# Side-chain changes in a minibinder against an ANR family regulator

The target was an ANR family transcriptional regulator from Enterobacterales.

Target sequence: MDKYHQFARIAVKAECDECYLTALQFWQKSIKTKEGYLHREWVNKRIEMCKNKIARKQKNSYQFYAK

Starting binder sequence: SGGRPLSPREAEELFAIVIAFNYVAPDVGVALRRSDDKRAVLRRAIAELTRLVDTAERLYGGGDASAQRRIAWIRDNLEPLREMLRRAQ

The predicted pose of the binder on its target:
Amino acid sequence: MDKYHQFARIAVKAECDECYLTALQFWQKSIKTKEGYLHREWVNKRIEMCKNKIARKQKNSYQFYAK
Amino acid sequence: SGGRPLSPREAEELFAIVIAFNYVAPDVGVALRRSDDKRAVLRRAIAELTRLVDTAERLYGGGDASAQRRIAWIRDNLEPLREMLRRAQ
């Protein structure tokens, strides 16, 4: 298994466990590999989705306190 | 609660389906860049990925929240490809 698939497997497992910071870190590692650059459209979409999930969690926390 | 817990073996088998999806889905973008027949690429990829989603739903759709998250992951990531094919027609 190449480095891309090693990192992607960890990232996918983390996404399924809703551990989006971990998922983001490993998608970012994967894009630095040759295979990750080849699949950059897929990986960048995963990165964006993880960032959005992290941001939504922070926004929900502030909405709770702002009331 | 909503669904039966999966055994460790069942959880591994479901995750293996998720990993199989992750081997196929990234290659679709590469194939689309290289193909003269983009609809054929999309139809072939959607058929293969749909079989993976259908298998996961059939075997593990009665599963607990953990199983549901894994099934949702592959289901949600299949939908953009289906939309892309609809627009190509």
């Amino acid at each position: 298994m190449d480095k891309y698939h090693q990192f992607a497997r960890i990232a996918v497992k983390a996404e399924c466990d809703e551990c989006y910071l971990t998922a983001l870190q490993f998608w970012q590692k994967s894009i630095k590999t040759k295979e990750g650059y080849l699949h950059r459209e897929w990986v960048n979409k995963r990165i964006e989705m993880c960032k959005n999930k992290i941001a939504r969690k922070q926004k929900n926390s502030y909405q709770f306190y702002a009331k | 609660s909503g669904g039966r817990p999966l055994s460790p073996r069942e959880a591994e088998e479901l995750f293996a389906i998720v990993i199989a999806f992750n081997y196929v889905a990234p290659d679709v973008g590469v194939a689309l860049r290289r193909s003269d027949d983009k609809r054929a690429v999309l139809r072939r990829a959607i058929a293969e990925l749909t079989r993976l989603v259908d298998t996961a739903e059939r075997l593990y759709g009665g599963g607990d929240a953990s199983a549901q998250r894994r099934i949702a992951w592959i289901r949600d990531n299949l939908e953009p490809l289906r939309e892309m094919l609809r627009r190509a027609q």

All structures and outcomes below were computed, and none was confirmed by experiment.

## Design 1

The binder received glycine in place of Pro26 on helix 1 and aspartate in place of Asn77 on helix 3. Pro26 had rested against the target's His39 and Trp42, while Asn77 had touched Trp42 and hydrogen-bonded to Arg46.

In this variant, the predicted interaction with the target was strengthened, and both changes were kept. The Gly26 backbone hydrogen-bonded to target His39, and Asp77 formed salt bridges with Lys45 and Arg46. Removing the proline ring may have let helix 1 settle better, but this design alone could not credit either change.

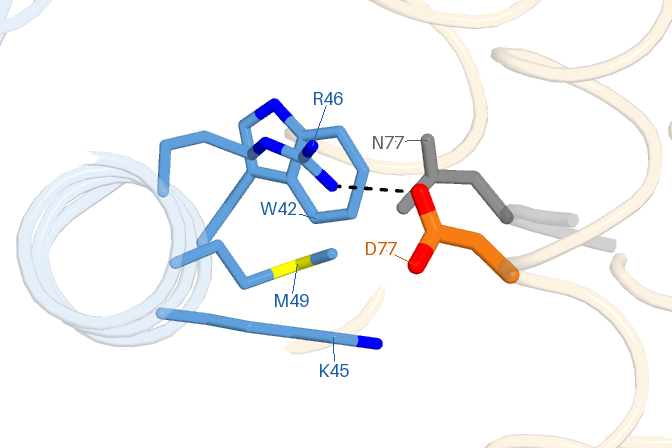
Aspartate (orange) in place of Asn77 (gray), with target Trp42, Lys45 and Arg46 (blue). Throughout, dashed lines are the polar contacts of just the one model drawn; the text counts only contacts that most of the models share.

## Design 2

Helix 1 took asparagine in place of Ile19 and tryptophan in place of Phe21. Ile19 had lain against target Arg9 and Val12, whereas Phe21 had only grazed Trp42.

With these changes, predicted binding weakened sharply, and neither was kept. The binder shifted, Asn19 met target Tyr4 and Trp42, and Trp21 found no stable partner. Binder Trp73 also lost its contact with Val12 and hydrogen bond to Glu15. A polar group in a hydrophobic contact may have unseated the helix, though the tryptophan could have contributed.

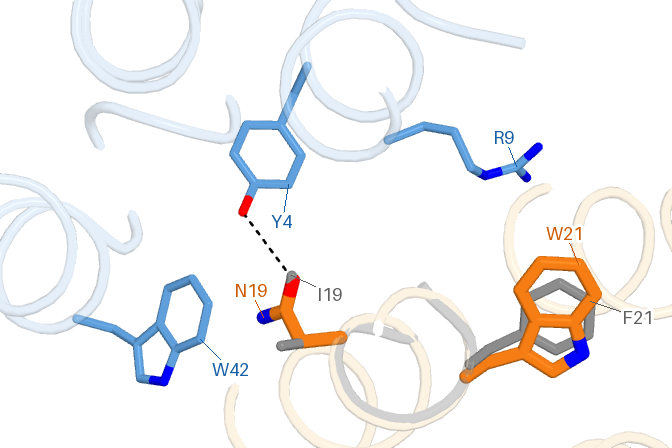
Asparagine in place of Ile19 and tryptophan in place of Phe21, with target Tyr4, Arg9 and Trp42 and the old binder overlaid on the new pose.

## Design 3

This design put proline in place of Ile19, which had contacted target Arg9 and Val12, and leucine in place of Asp27, which had hydrogen-bonded to target His39.

According to the prediction, the pair made the binder far worse at holding the target, and it was dropped. No reliable arrangement of the complex emerged. Proline tends to disrupt helices and leucine cannot supply aspartate's hydrogen bond, so either could have been responsible.

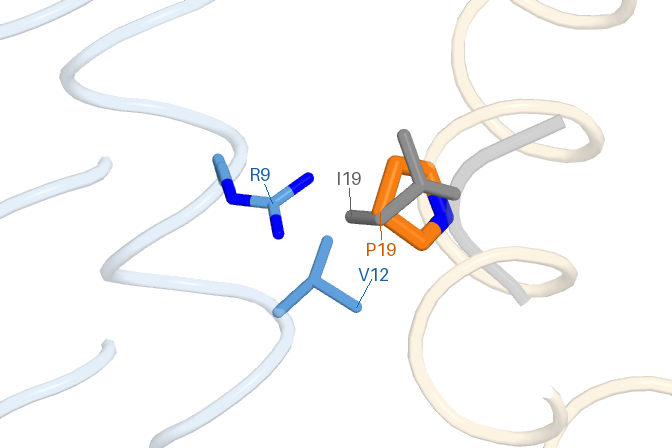
Proline in place of Ile19, overlaid on the earlier pose, with target Arg9 and Val12.

## Design 4

Helix 1 received glutamine in place of Phe15 and tyrosine in place of Gly29. Phe15 had leaned on target Arg9, Val12 and Lys13, while Gly29 had scarcely reached Glu41.

In this variant, the modelled interaction was strengthened, and both changes were carried forward. Gln15 only brushed the target, but Tyr29 lay against Glu41 and Trp42, and binder Val30 gained contact with His39. The new ring plausibly filled space that glycine had left empty, although its effect was not separated from glutamine's.

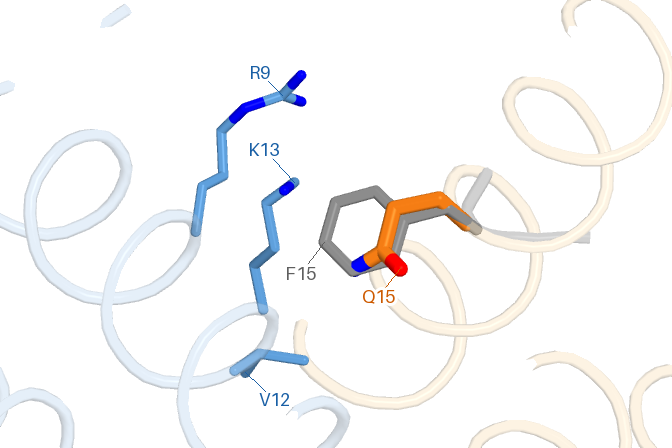
Glutamine in place of Phe15, with target Arg9, Val12 and Lys13.

## Design 5

The binder took tryptophan in place of Asn22 and histidine in place of Gly26. Asn22 had touched target Val12 and hydrogen-bonded to Trp42, and Gly26 had made light contact with His39 and Trp42.

With this pair, computed binding weakened greatly, and both were discarded. Trp22 spread across the target from Tyr4 to Val12, and His26 hydrogen-bonded to Tyr4. However, the hydrogen bond to Trp42 disappeared, and binder Val30, Arg33 and Trp73 each lost a contact. The added bulk may have wedged the surfaces apart.

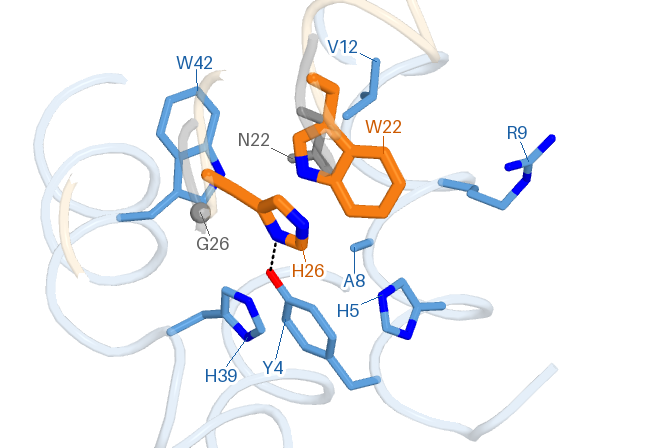
Tryptophan in place of Asn22 and histidine in place of Gly26, with target Tyr4, Val12, His39 and Trp42.

## Design 6

Next came glutamate in place of Gln15 and tryptophan in place of Gly26. Gln15 had skimmed target Val12 and Lys13, as Gly26 had His39 and Trp42.

According to the prediction, these changes left the binder much worse at holding the target, and neither was retained. The binder could not be placed with confidence. Crowding at position 26 seemed likely, but an effect of the new charge could not be excluded.

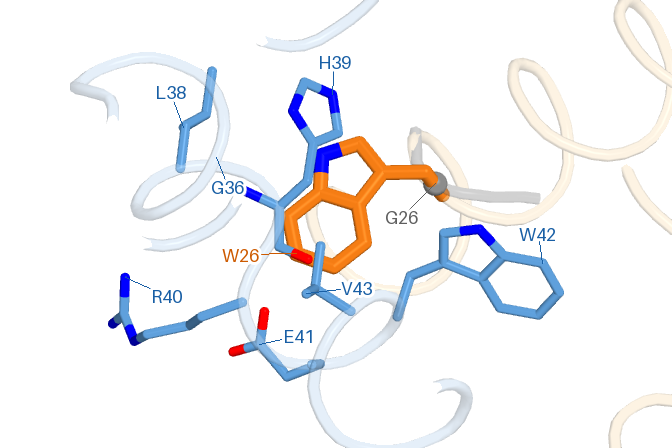
Tryptophan in place of Gly26, overlaid on the earlier pose, with target Leu38, His39 and Trp42.

## Design 7

Tyrosine went in place of both Val30 and Trp73. Val30 had touched target Leu38 and His39. From helix 3, Trp73 had covered target Val12, Glu15, Cys16 and Arg46, hydrogen-bonding to Glu15.

In the double tyrosine variant, the predicted interaction was greatly weakened, so the best design so far stood. Tyr30 reached only Leu38. Tyr73 kept most of tryptophan's partners and hydrogen-bonded to Arg46, but binder Asp77 left target Trp42 and approached the similarly charged Glu15. Either ring may have disturbed the fit.

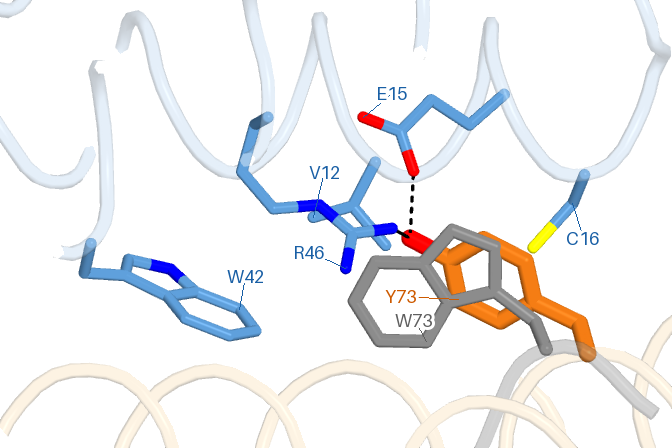
Tyrosine in place of Trp73, with target Val12, Glu15, Cys16 and Arg46.

## Design 8

The only change was tryptophan in place of Tyr23, a helix 1 residue that had rested on target His5.

With tryptophan there, predicted binding held about steady, and tyrosine stayed. The larger ring met the same histidine, suggesting that its extra surface found little use.

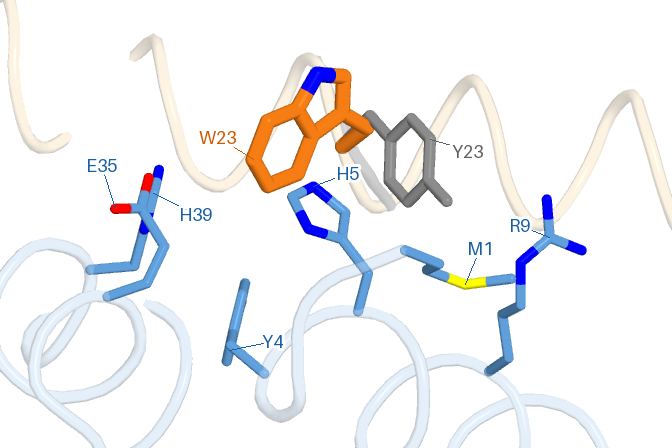
Tryptophan in place of Tyr23, with target Tyr4, His5 and Arg9.

## Design 9

The binder received tyrosine in place of Gly26 and glutamate in place of Asp27. Gly26 had sat just within reach of target His39 and Trp42, and Asp27 had hydrogen-bonded to His39.

According to the prediction, the pair made the binder far worse at holding the target, and it was set aside. There was no dependable pose to interpret. The result fitted a shortage of room at position 26, though glutamate's extra length might also have mattered.

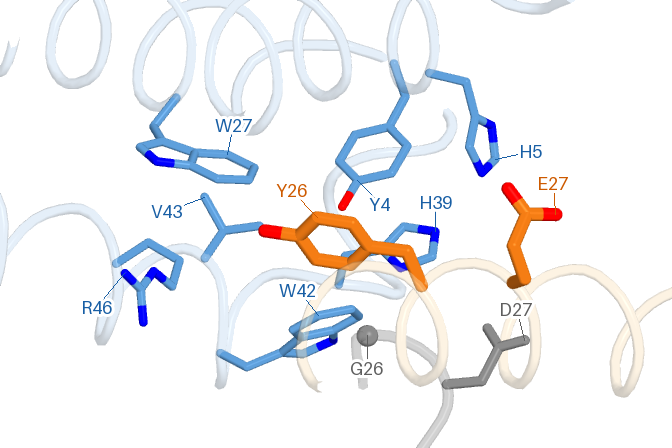
Tyrosine in place of Gly26 and glutamate in place of Asp27, with target Tyr4, His39 and Trp42.

## Design 10

Asparagine returned in place of Asp77, which had touched target Trp42 and formed a salt bridge with Arg46.

In the Asn77 variant, the computed interaction was strengthened, making it the best design so far. Asn77 kept the Trp42 contact and hydrogen-bonded to Arg46, while binder Pro80 reached target Lys45. A neutral amide may be cheaper to shield from water than a charged group. By inference, the gain in design 1 probably came from Gly26.

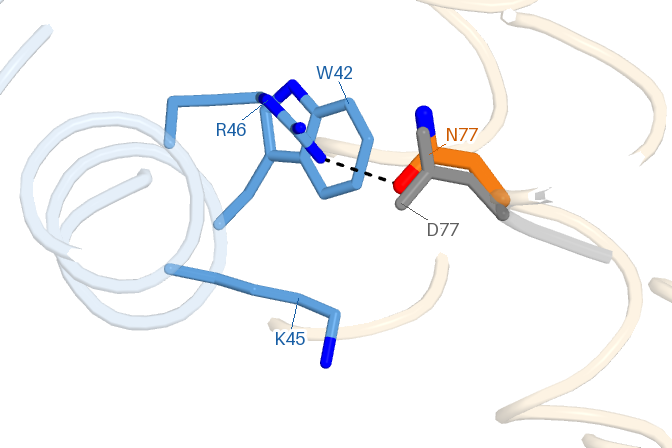
Asparagine in place of Asp77, with target Trp42, Lys45 and Arg46.

## Design 11

Helix 3 took lysine in place of Arg70. The arginine had touched target Cys16 and paired with Asp17, while lying near the positively charged Lys13.

With lysine, modelled binding stayed roughly level, and Arg70 was retained. Lys70 kept only the Cys16 contact, so losing an attraction and a repulsion together may have left little net effect.

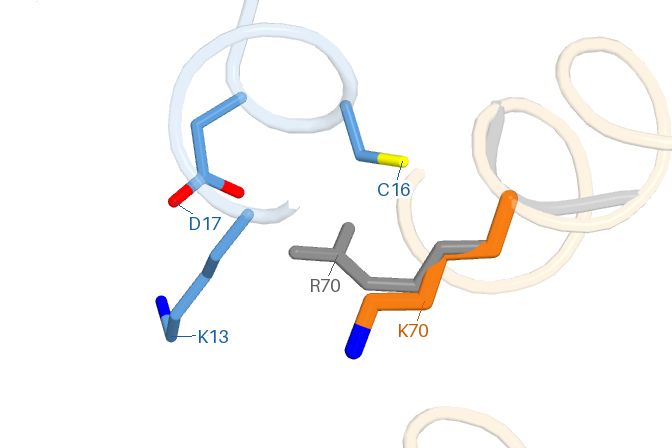
Lysine in place of Arg70, with target Lys13, Cys16 and Asp17.

## Design 12

This design had alanine in place of Gln15 and threonine in place of Asn77. Gln15 had lain against target Lys13, and Asn77 had engaged Trp42 and Arg46.

The prediction made this binder worse at holding the target, and both changes were dropped. Ala15 had no lasting contact, and Thr77 touched Trp42 without bonding to Arg46. Binder Ile19, Trp73 and Pro80 also lost contacts. Both new side chains were perhaps too short, but their shares could not be separated.

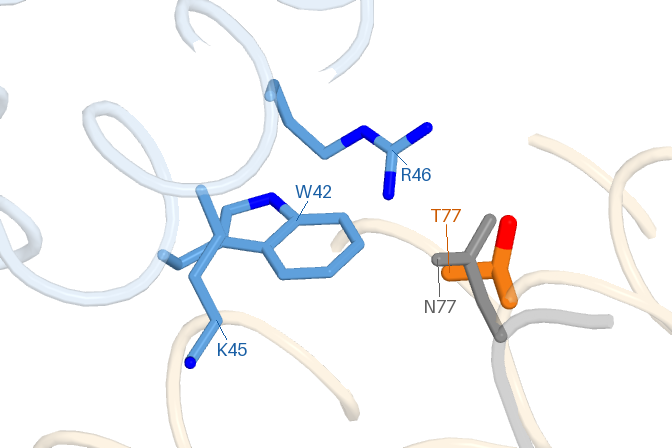
Threonine in place of Asn77, with target Trp42, Lys45 and Arg46.

## Design 13

The binder took tyrosine in place of Ile19 and methionine in place of Arg70. Ile19 had contacted target Arg9 and Val12, while Arg70 had met Cys16 and Asp17, close to Lys13.

In this variant, the predicted interaction was largely preserved, and neither change was adopted. Tyr19 kept Arg9 and Met70 kept Cys16. Both positions seemed to accept other sizeable side chains, unless opposing effects cancelled.

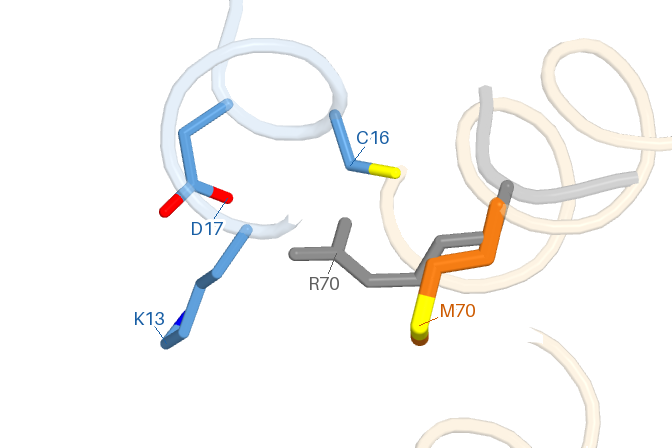
Methionine in place of Arg70, with target Lys13, Cys16 and Asp17.

## Design 14

Glutamate in place of Arg33 reversed a charge on helix 1. Arg33 had hydrogen-bonded to the backbone of target Leu38 and formed a salt bridge with Glu41, while sitting near Arg40.

With glutamate, computed binding held roughly steady, and arginine remained. Glu33 paired with target Arg40 but lay near Glu41. Because the target offered opposite charges side by side, either residue probably met a mix of attraction and repulsion.

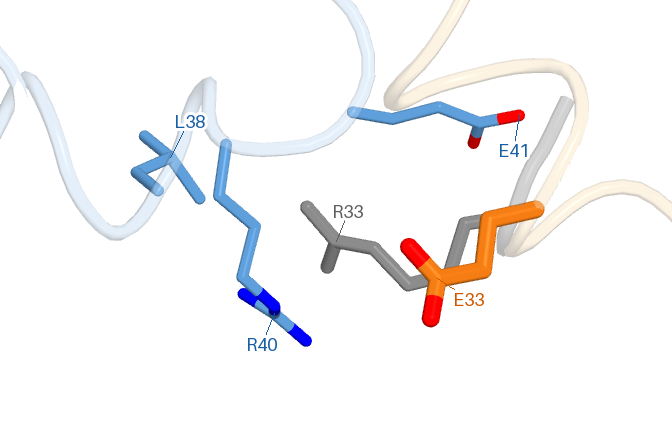
Glutamate in place of Arg33, with target Leu38, Arg40 and Glu41.

## Design 15

Helix 3 received phenylalanine in place of Asn77, the neighbour of target Trp42 and hydrogen-bond partner of Arg46.

According to the prediction, phenylalanine made the binder worse at holding the target, and it was not kept. Phe77 touched Trp42 but could not supply the hydrogen bond, and binder Pro80 lost target Lys45. Alongside the aspartate and threonine results, this suggested a preference for a neutral polar group able to reach Arg46.

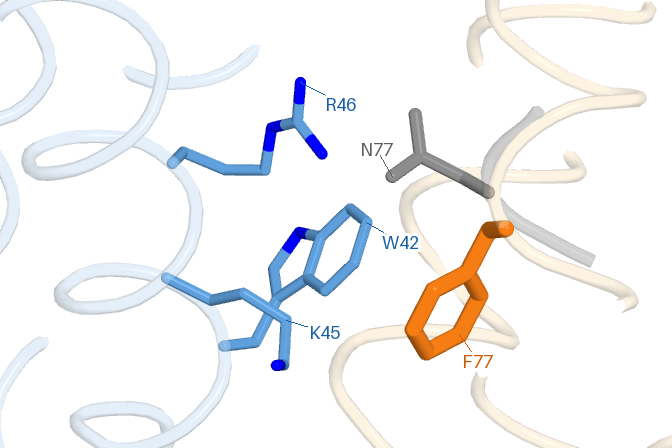
Phenylalanine in place of Asn77, with target Trp42, Lys45 and Arg46.

## Design 16

Methionine went in place of Tyr23, whose ring had contacted target His5.

In the Met23 variant, the modelled interaction was essentially preserved, and Tyr23 stayed. Methionine also lay against His5, so this contact apparently did not require an aromatic ring.

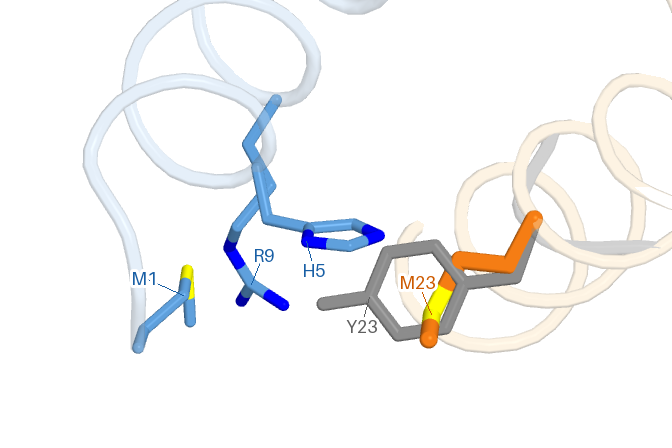
Methionine in place of Tyr23, with target Met1, His5 and Arg9.

## Design 17

The binder received valine in place of Gly26 and leucine in place of Asp27. Gly26 had grazed target His39 and Trp42, and Asp27 had hydrogen-bonded to that histidine.

With these changes, predicted binding weakened, and both were discarded. Val26 pressed against target Tyr4, His39 and Trp42, Leu27 found no consistent partner, and binder Val30 lost His39. Crowding, the missing hydrogen bond or both could have explained the decline.

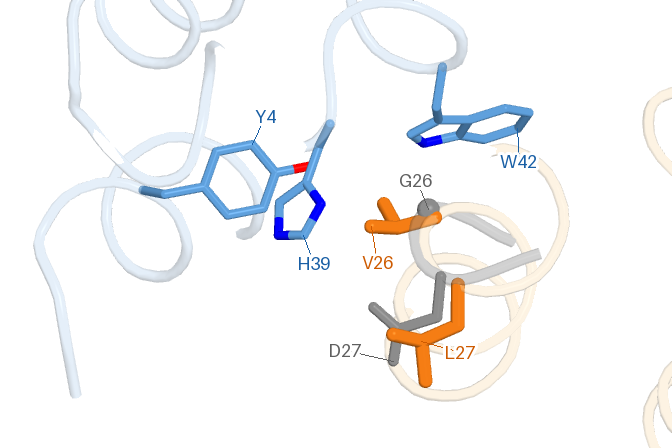
Valine in place of Gly26 and leucine in place of Asp27, with target Tyr4, His39 and Trp42.

## Design 18

The single change was isoleucine in place of Gly26, which had only lightly touched target His39 and Trp42.

According to the prediction, isoleucine made the binder far worse at holding the target, and glycine stayed. Ile26 contacted target Tyr4, His39 and Trp42, but binder Asp27 lost its hydrogen bond to His39 and Pro80 lost Lys45. This isolated the cost of a larger residue at position 26, which probably kept the helix from approaching closely.

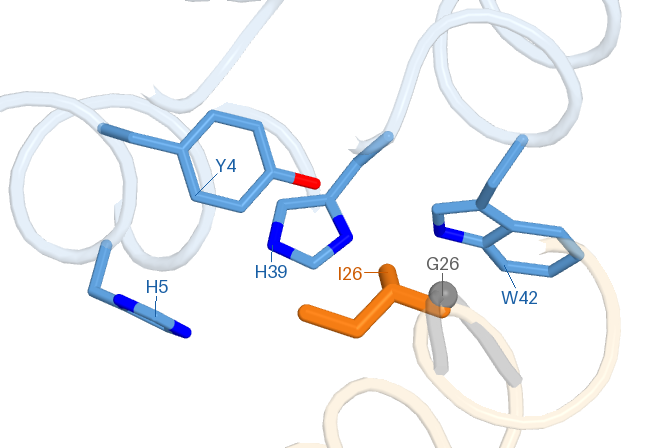
Isoleucine in place of Gly26, with target Tyr4, His39 and Trp42.

## What the predictions favor

Design 10 was the best overall, with far better predicted binding than the start. It carried glutamine in place of Phe15, glycine in place of Pro26 and tyrosine in place of Gly29, and its interface was modelled with confidence.

Final binder sequence: SGGRPLSPREAEELQAIVIAFNYVAGDVYVALRRSDDKRAVLRRAIAELTRLVDTAERLYGGGDASAQRRIAWIRDNLEPLREMLRRAQ

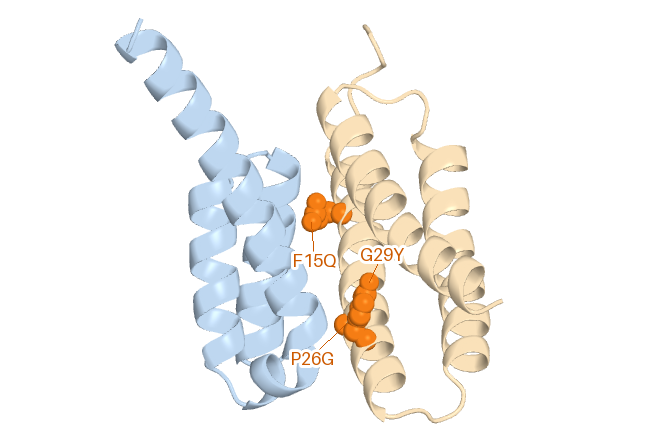
The whole final complex, with the target pale blue, the binder pale orange and side chains that differ from the start as orange spheres.

The predictions favored two binder helices gathered around target Trp42. On helix 1, the clearest preference was for glycine at position 26. Around it, the best design used Asn22 and Asp27 for hydrogen bonds to target Trp42 and His39, Ile19 and Val30 for hydrophobic contacts, Tyr29 against Glu41 and Trp42, and Gln15 against Lys13, although none of these was tested alone. On helix 3, the broad ring of Trp73 spanned target Val12, Glu15, Cys16, Trp42 and Arg46, and neutral Asn77 was preferred for bonding to Arg46. Binder positions 23, 33 and 70 tolerated the alternatives tried.

The predictions argued against bulk at position 26 and against aspartate or phenylalanine at 77. Paired changes also cast doubt on asparagine or proline at 19, tryptophan at 22, replacing Asp27, tyrosines at 30 and 73, and threonine at 77. Extra contacts were best avoided where they came at the expense of existing hydrogen bonds and close fit.